# Shaping a minibinder for CheD

The target is the probable chemoreceptor glutamine deamidase CheD from Rhizobium.

Target sequence: MTISWKTVPPSEAVEAVRRVVISQGEYYVTKDPSVMISTVLGSCVAACIRDPKAGVGGMNHFVLPTPMGQRAEAGDQSRYGCFLMERLIDQLVARGASPKRMEAKIFGGASSLTCRSTVGERNIEFATEFLTTRGITIVESFVGGALGCRLEYWPVSGKSMATIMNTAVEPPPAKSASGHRR

Starting binder: MTYEEFRQLARDAAKELGLEPLFNSFKNGPRVYVDENGEIVIEQTAFVSMDEETIDEYGKLLAKRYEEALQ

In silico complex, binder last:
């Protein structure tokens, strides 16, 4: 005797948008309400920050650098993370945002059940502490777990959609050599 | 079984599959309940959803755990 189950799908799709894809180490800021920023997250974290009054927002997709395999030195990981987050905030302020009005959402930071990596946890902890110490309210958090997700974020309205995917927590390769300037 | 007991069972099943973020926020999580016909209903939201393979895995596990709890 088997118990049956069914699903109810989410609401209808949103209208056509200008899609901007970002990858690890990139960010994007806009005042255009038709722009949606898309990214795929595994152990990386996306920080989505906006000022609703100024009508500006953006997304930063990052991972703290690995201490090995790079020229990263002790302490460089924290400076790299701070640099990326500060660049996002600076670009928001340059477009009229006020740090007192900013709100944030954070996504990602998954850890493979088989890999036992702490990278996702470290990325979540860093993003949370960075935002909290600066008084930026985290209004929504969808972090952790064992599966990756595709994130779609409308920076001006603050709308977000996360789709959990049964993928190996491996983001698509960064393709554009001339992509977004950092 | 009460609604609260079933919700806890649903949360535990999600944890087994590494899906615990689904239940970290009441505003973002799916609504999961048993309807009048005894069928499990998984209502996804526009903010958080599962791809087809993932929701199939979760639904199967939840149904199994619910059946076990009824015995």
């Amino acid at each position: 005797m088997t118990i049956s189950w069914k699903t109810v799908p989410p609401s209808e799709a949103v209208e056509a948008v200008r899609r901007v894809v970002i990858s690890q180490g990139e960010y994007y800021v806009t005042k255009d309400p038709s722009v949606m920023i898309s990214t795929v997250l595994g152990s990386c974290v996306a920080a989505c920050i906006r000022d609703p009054k100024a009508g500006v927002g953006g997304m930063n997709h990052f991972v703290l650098p690995t201490p090995m395999g790079q020229r990263a030195e002790a302490g460089d990981q924290s400076r790299y993370g701070c640099f990326l987050m500060e660049r996002l905030i600076d670009q928001l302020v340059a477009r009229g945002a006020s740090p007192k009005r900013m709100e944030a959402k954070i996504f990602g930071g998954a850890s493979s059940l088989t890999c036992r990596s702490t990278v996702g946890e470290r990325n979540i902890e860093f993003a949370t502490e960075f935002l909290t110490t600066r008084g930026i309210t985290i209004v929504e958090s969808f972090v952790g777990g064992a599966l990756g997700c595709r994130l779609e974020y409308w920076p001006v309205s603050g709308k977000s959609m996360a789709t959990i995917m049964n993928t190996a927590v491996e983001p698509p390769p960064a393709k554009s050599a001339s992509g977004h300037r950092r | 079984m009460t609604y609260e007991e079933f919700r806890q069972l649903a949360r535990d099943a999600a944890k087994e599959l590494g899906l615990e973020p689904l239940f970290n926020s009441f505003k973002n999580g799916p609504r999961v309940y048993v309807d009048e016909n005894g069928e499990i209903v998984i209502e996804q939201t526009a903010f958080v959803s599962m791809d087809e393979e993932t929701i199939d895995e979760y639904g199967k596990l939840l149904a199994k755990r619910y059946e076990e709890a009824l015995q």

Every structure and binding outcome here is computed, not measured.

## The binder's middle strand and third helix

Q: Binder Q44, in a loop, shares a backbone hydrogen bond with target V8, and G59, in helix 3, grazes target W5. What is the predicted effect of Q44E with G59A?

A: Decline. No reliable binding arrangement emerges, so neither the added charge nor the added methyl can be singled out. The starting binder remains the baseline.

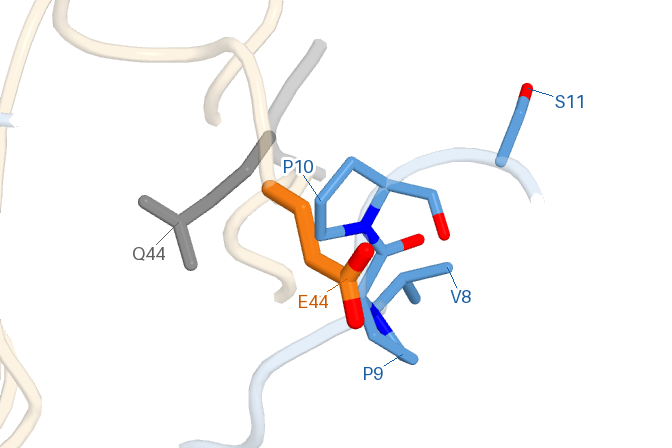
Q44E overlaid on the baseline's pose near target V8, P9, P10 and S11, with the old side chain gray, the new one orange and target residues blue. The close-ups each come from a single predicted structure, whose polar contacts are dashed; the text follows the consensus of the predictions, so the two can differ.

Q: Loop residue G18 hydrogen-bonds to the backbone of target A146, while T54, in helix 3, brushes target L147, I164, M165 and N166. Does G18Q with T54D help or hurt?

A: It is predicted to hurt, and the binder's placement becomes uncertain. Aspartate may suit those mostly nonpolar neighbors poorly, or the loop may need glycine's flexibility.

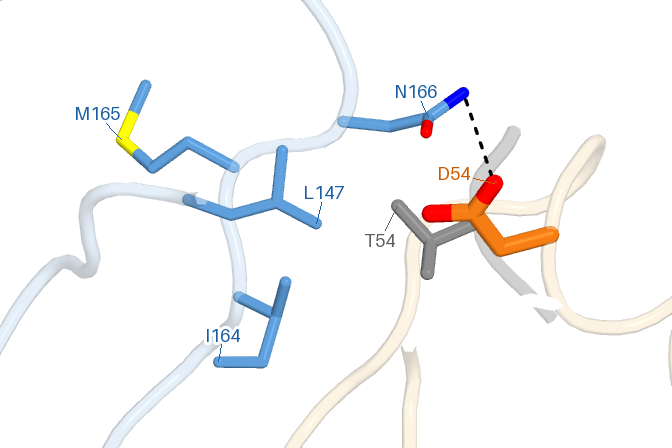
T54D beside target L147, I164, M165 and N166.

Q: E39, in strand 2, hydrogen-bonds to target S4 and rests against S4, W5 and K6. E57, in helix 3, hardly reaches target N166. How would binding shift with E39P and E57Y?

A: It would likely weaken, with no trustworthy complex modelled. Proline lacks glutamate's hydrogen-bonding side chain and tends to disrupt strands, though the tyrosine may contribute.

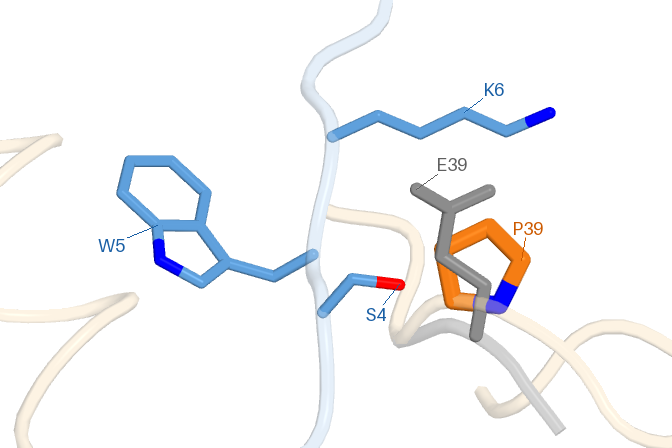
E39P overlaid on the baseline's pose near target S4, W5 and K6.

Q: Loop residue F26 has no consistent target contact, and I55, in helix 3, leans on target T7. Is the design with F26W and I55V going to bind worse?

A: No, it is predicted to bind better, and it becomes the baseline. W26 makes no lasting contact either, while V55 still meets target T7, now joined by binder I42. Binder L19 loses target L147, and binder D35 loses its salt bridge to target K6. These changes do not clearly explain the gain.

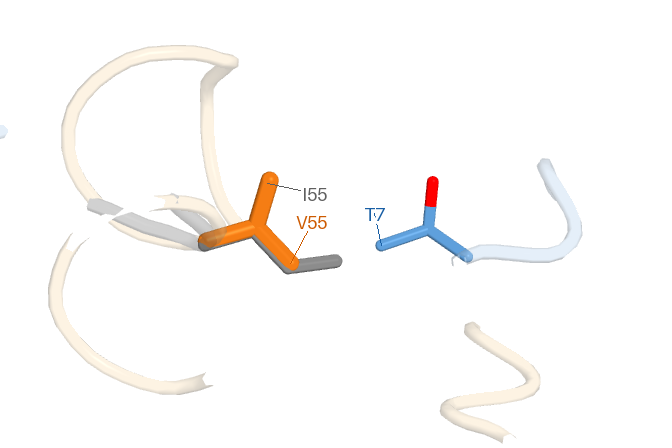
I55V beside target T7.

## The strand pairing and the patch around target I164

Q: I40, in strand 2, sits against target I3 and W5 and pairs with the backbone of target S4 and K6. Loop residue T45 skims target P10. Would I40L with T45D hold the target more firmly?

A: No, far less firmly in the prediction, with no dependable pose. Leucine is equally greasy but lacks the beta-branching that favors strands. The new aspartate could also matter.

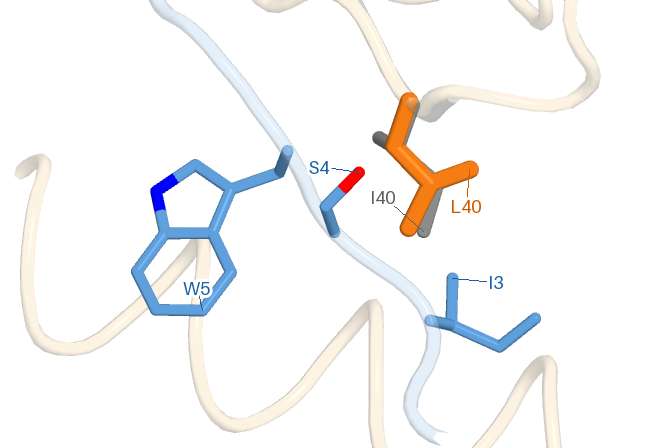
I40L overlaid on the baseline's pose near target I3, S4 and W5.

Q: P21, in helix 2, nestles against target F142, G144 and G145, and I40 covers target I3 and W5. Following P21F and I40K, how does the binder compare with the baseline?

A: It is predicted to bind far worse and finds no clear placement. Phenylalanine may crowd proline's niche, and lysine brings charge to a hydrophobic contact.

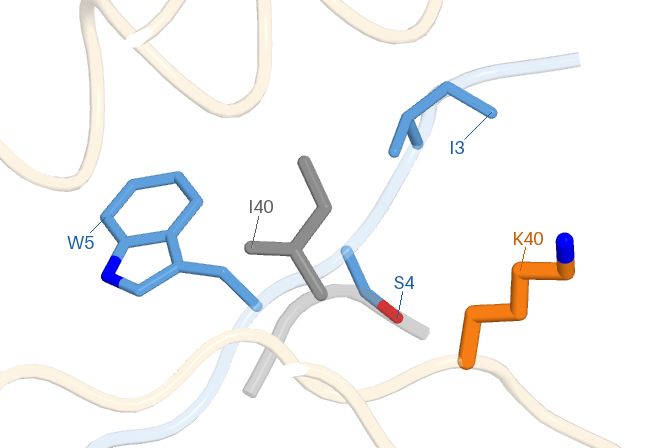
I40K overlaid on the baseline's pose near target I3, S4 and W5.

Q: V48, in strand 3, touches target F142, and T54 now hydrogen-bonds to the backbone of target N166. What verdict describes the predicted effect of V48I with T54V?

A: Improvement, and both substitutions enter the baseline. I48 reaches target I164 as well as F142. V54 trades the hydrogen bond for packing against target L147, I164, M165 and N166, while binder D51 lets go of M165. Fuller nonpolar coverage probably helps, though the credit cannot be divided.

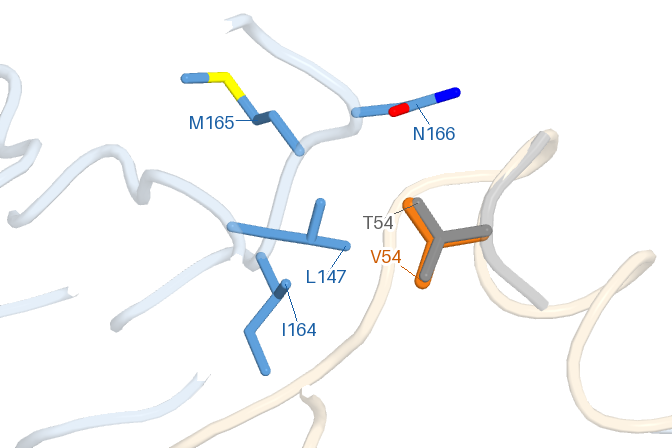
T54V beside target L147, I164, M165 and N166.

Q: I40 and Q44 bond to the backbone of the same target strand, at S4 and K6 and at V8 respectively. Does I40H with Q44Y help or hurt?

A: It hurts greatly in the prediction, leaving the complex unresolved. Polar histidine may cover target I3 and W5 poorly, but the bulky tyrosine is another suspect.

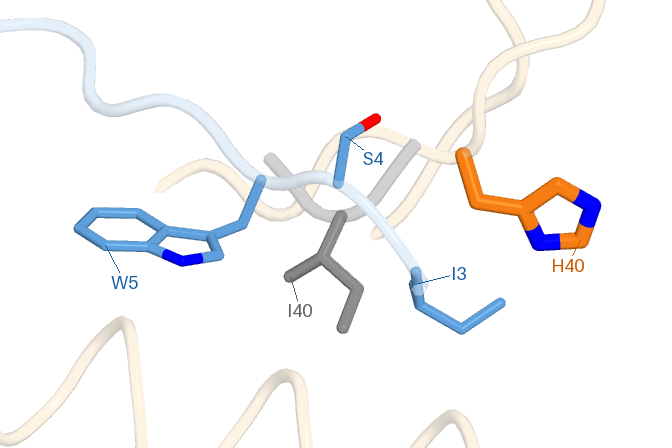
I40H overlaid on the baseline's pose near target I3, S4 and W5.

## The first helix and the pairing strands

Q: L17, in helix 1, only grazes target A146 and L147. How would binding shift with L17V alone?

A: It would likely weaken sharply. V17 has no stable target contact. Binder P21 loses target G144 and binder V54 loses target I164, although binder E39 gains a salt bridge to target K6. Valine is shorter and less suited to helices, so it may unsettle the surrounding packing.

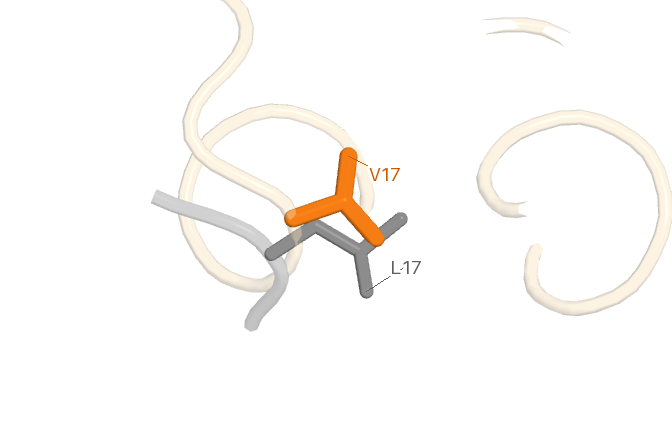
L17V with the old binder overlaid on the new pose, and no target residue near enough to draw.

Q: E39 hydrogen-bonds to target S4 and lies along W5 and K6. Is the E39I design going to bind worse?

A: Yes, far worse by prediction, with no convincing pose. Isoleucine suits strands, so the likelier problem is losing a long, acidic side chain beside the target's serine and lysine.

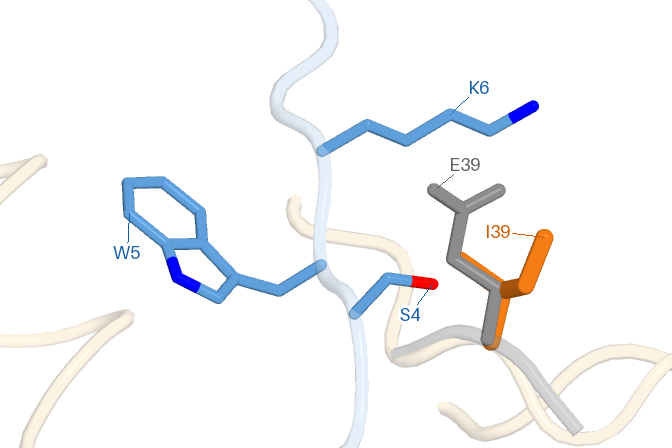
E39I overlaid on the baseline's pose near target S4, W5 and K6.

Q: In strand 3, I48 contacts target F142 and I164, while S49 pairs with the backbone of target A162 and I164. Would I48F with S49M give a firmer hold?

A: No, the predicted hold is much weaker, and the binder's position is uncertain. Two larger side chains may prevent the strands from approaching closely enough to pair.

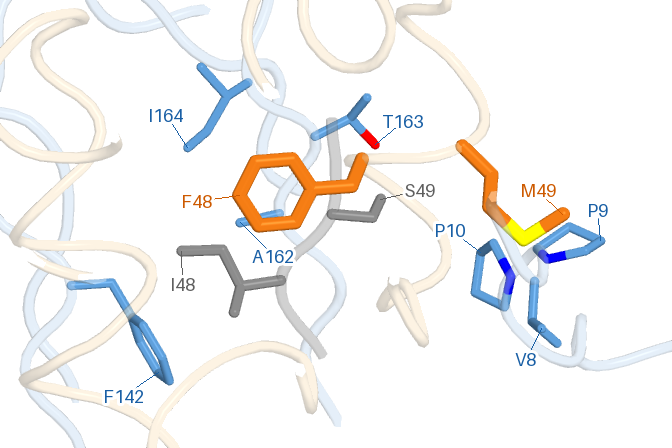
S49M and I48F overlaid on the baseline's pose near target V8, P10, F142, A162, T163 and I164.

Q: G18 bonds to the backbone of target A146, and E39 spans target S4, W5 and K6. Following G18A and E39D, how does the binder compare with the baseline?

A: Its predicted binding is far worse. A18 touches target A146 but loses the backbone bond, and D39 keeps the S4 hydrogen bond without the packing. Binder I48 and V54 both lose target I164, and V54 also loses M165, as binder M50 and D51 pick up those contacts. Glycine's flexibility and glutamate's reach may both matter.

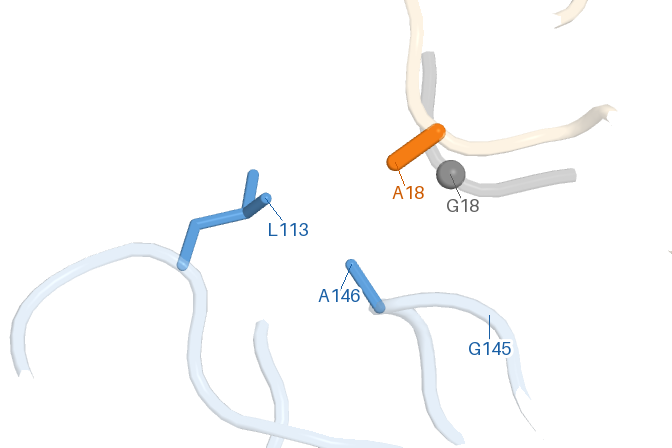
G18A near target L113, G145 and A146.

## The surface around target F142

Q: Loop residue F47 shares a backbone hydrogen bond with target A162. What is the predicted effect of F47M?

A: Improvement, so M47 joins the baseline. It keeps that bond and adds packing against target E140 and F142, while binder D51 regains target M165. Flexible methionine probably settles onto a surface that the rigid ring cannot follow.

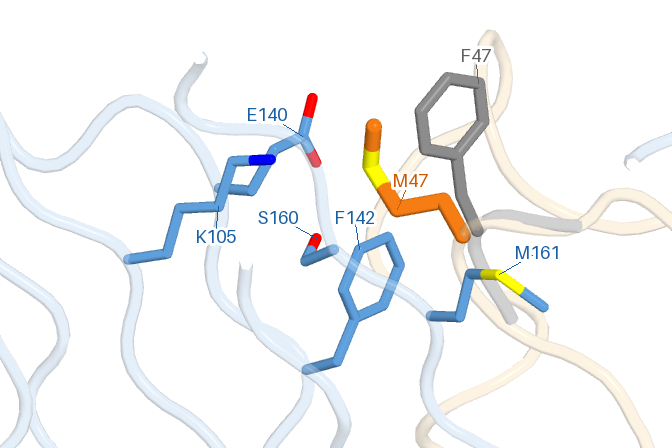
F47M near target K105, E140, F142, S160 and M161.

Q: Q44 bonds to target V8 and now also rests on P10, while I48 bridges target F142 and I164. Does Q44E with I48V help or hurt?

A: It is predicted to hurt badly. E44 keeps the backbone bond but loses target P10, and V48 loses target I164. Binder S25 and I42 leave target F142 and T7, respectively. Binder D35 gains a salt bridge to target K6 and binder S49 a hydrogen bond to target T163, but these apparently cannot offset the thinner packing.

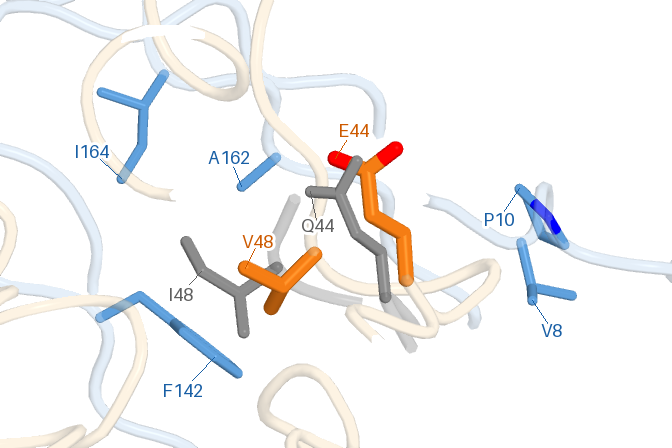
Q44E and I48V near target V8, P10, F142, A162 and I164.

Q: L22, in helix 2, touches target I164, and I40 covers target I3 and W5. How would binding shift with L22F and I40V?

A: It would likely weaken a great deal. F22 still meets target I164, and V40 keeps its strand pairing and target W5 but misses I3. Binder I42 and Q44 lose target T7 and P10, while new contacts form at target F142, W5 and K6. Valine may be too short, though the phenylalanine could share the blame.

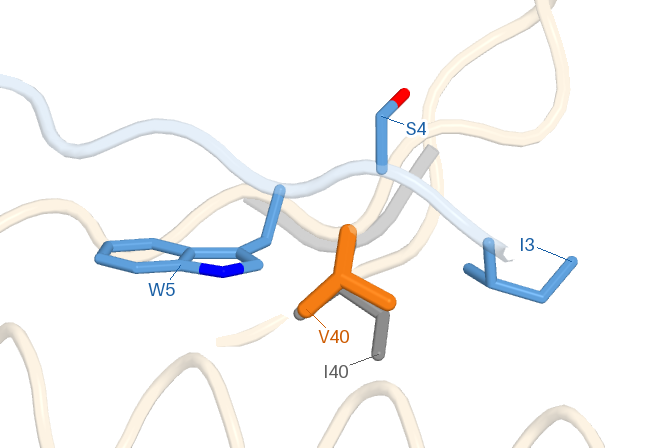
I40V near target I3, S4 and W5.

Q: Loop residue N28 hydrogen-bonds to target E140, and D56, in helix 3, lies against target W5. Is the design with N28A and D56N going to bind worse?

A: No, the prediction is better binding, and both are kept. A28 gives up the hydrogen bond and rests on target F142, while N56 only brushes W5. A methyl against the aromatic ring may help, as may removing a charge near tryptophan.

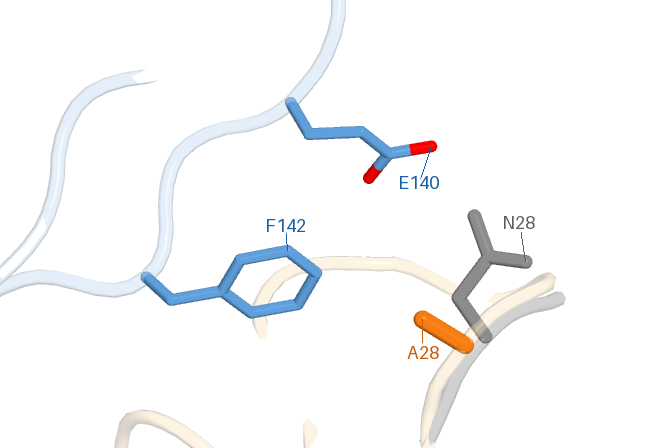
N28A beside target E140 and F142.

Q: G18 bonds to the backbone of target A146, and I40 sits on target I3 and W5. Would G18S with I40K hold the target more firmly?

A: No, far less firmly by prediction, with no reliable pose. Lysine probably suits the hydrophobic contact poorly, and serine may constrain the loop.

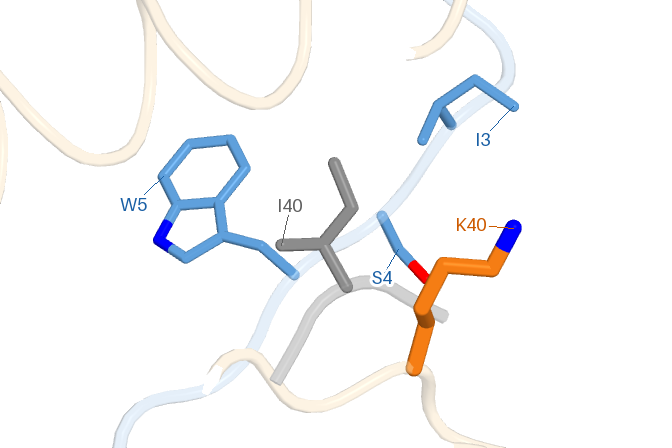
I40K overlaid on the baseline's pose near target I3, S4 and W5.

## What CheD wants from a binder

The best design carries F26W, N28A, F47M, V48I, T54V, I55V and D56N. It is predicted to bind far better than the start, with a confidently modelled interface.

Final binder: MTYEEFRQLARDAAKELGLEPLFNSWKAGPRVYVDENGEIVIEQTAMISMDEEVVNEYGKLLAKRYEEALQ

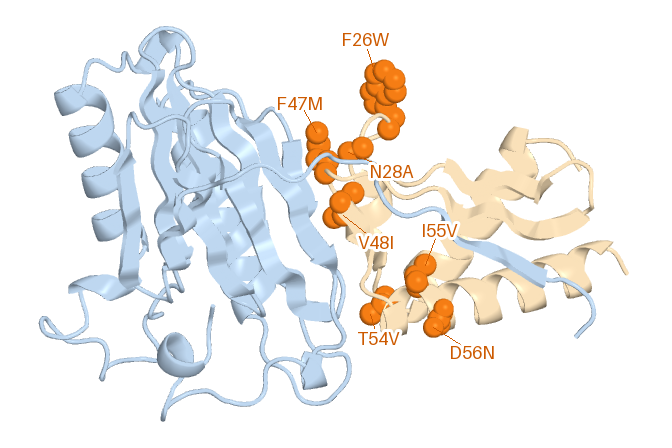
The final complex, with the target pale blue, the binder pale orange and side chains that differ from the start as orange spheres.

The predictions favor two stretches of backbone pairing: binder I40, I42 and Q44 with target S4, K6 and V8, and binder M47, S49 and D51 with target A162 and I164. Along the first, they favor a long, acidic glutamate at binder position 39 and isoleucine at 40, covering target I3 and W5.

Around target F142 and I164, they favor well-fitted nonpolar side chains: binder P21, L22, A28, flexible M47, and beta-branched I48 and V54. Binder L17 is worth keeping despite its slight contact, as is G18 beside target A146.

The models argue against shortening L17, making position 39 hydrophobic, adding bulk to strand 3, or trading packing for extra salt bridges. Every design that replaces G18, I40 or Q44 is also predicted to bind worse, though each carries a second substitution, so those preferences are less certain.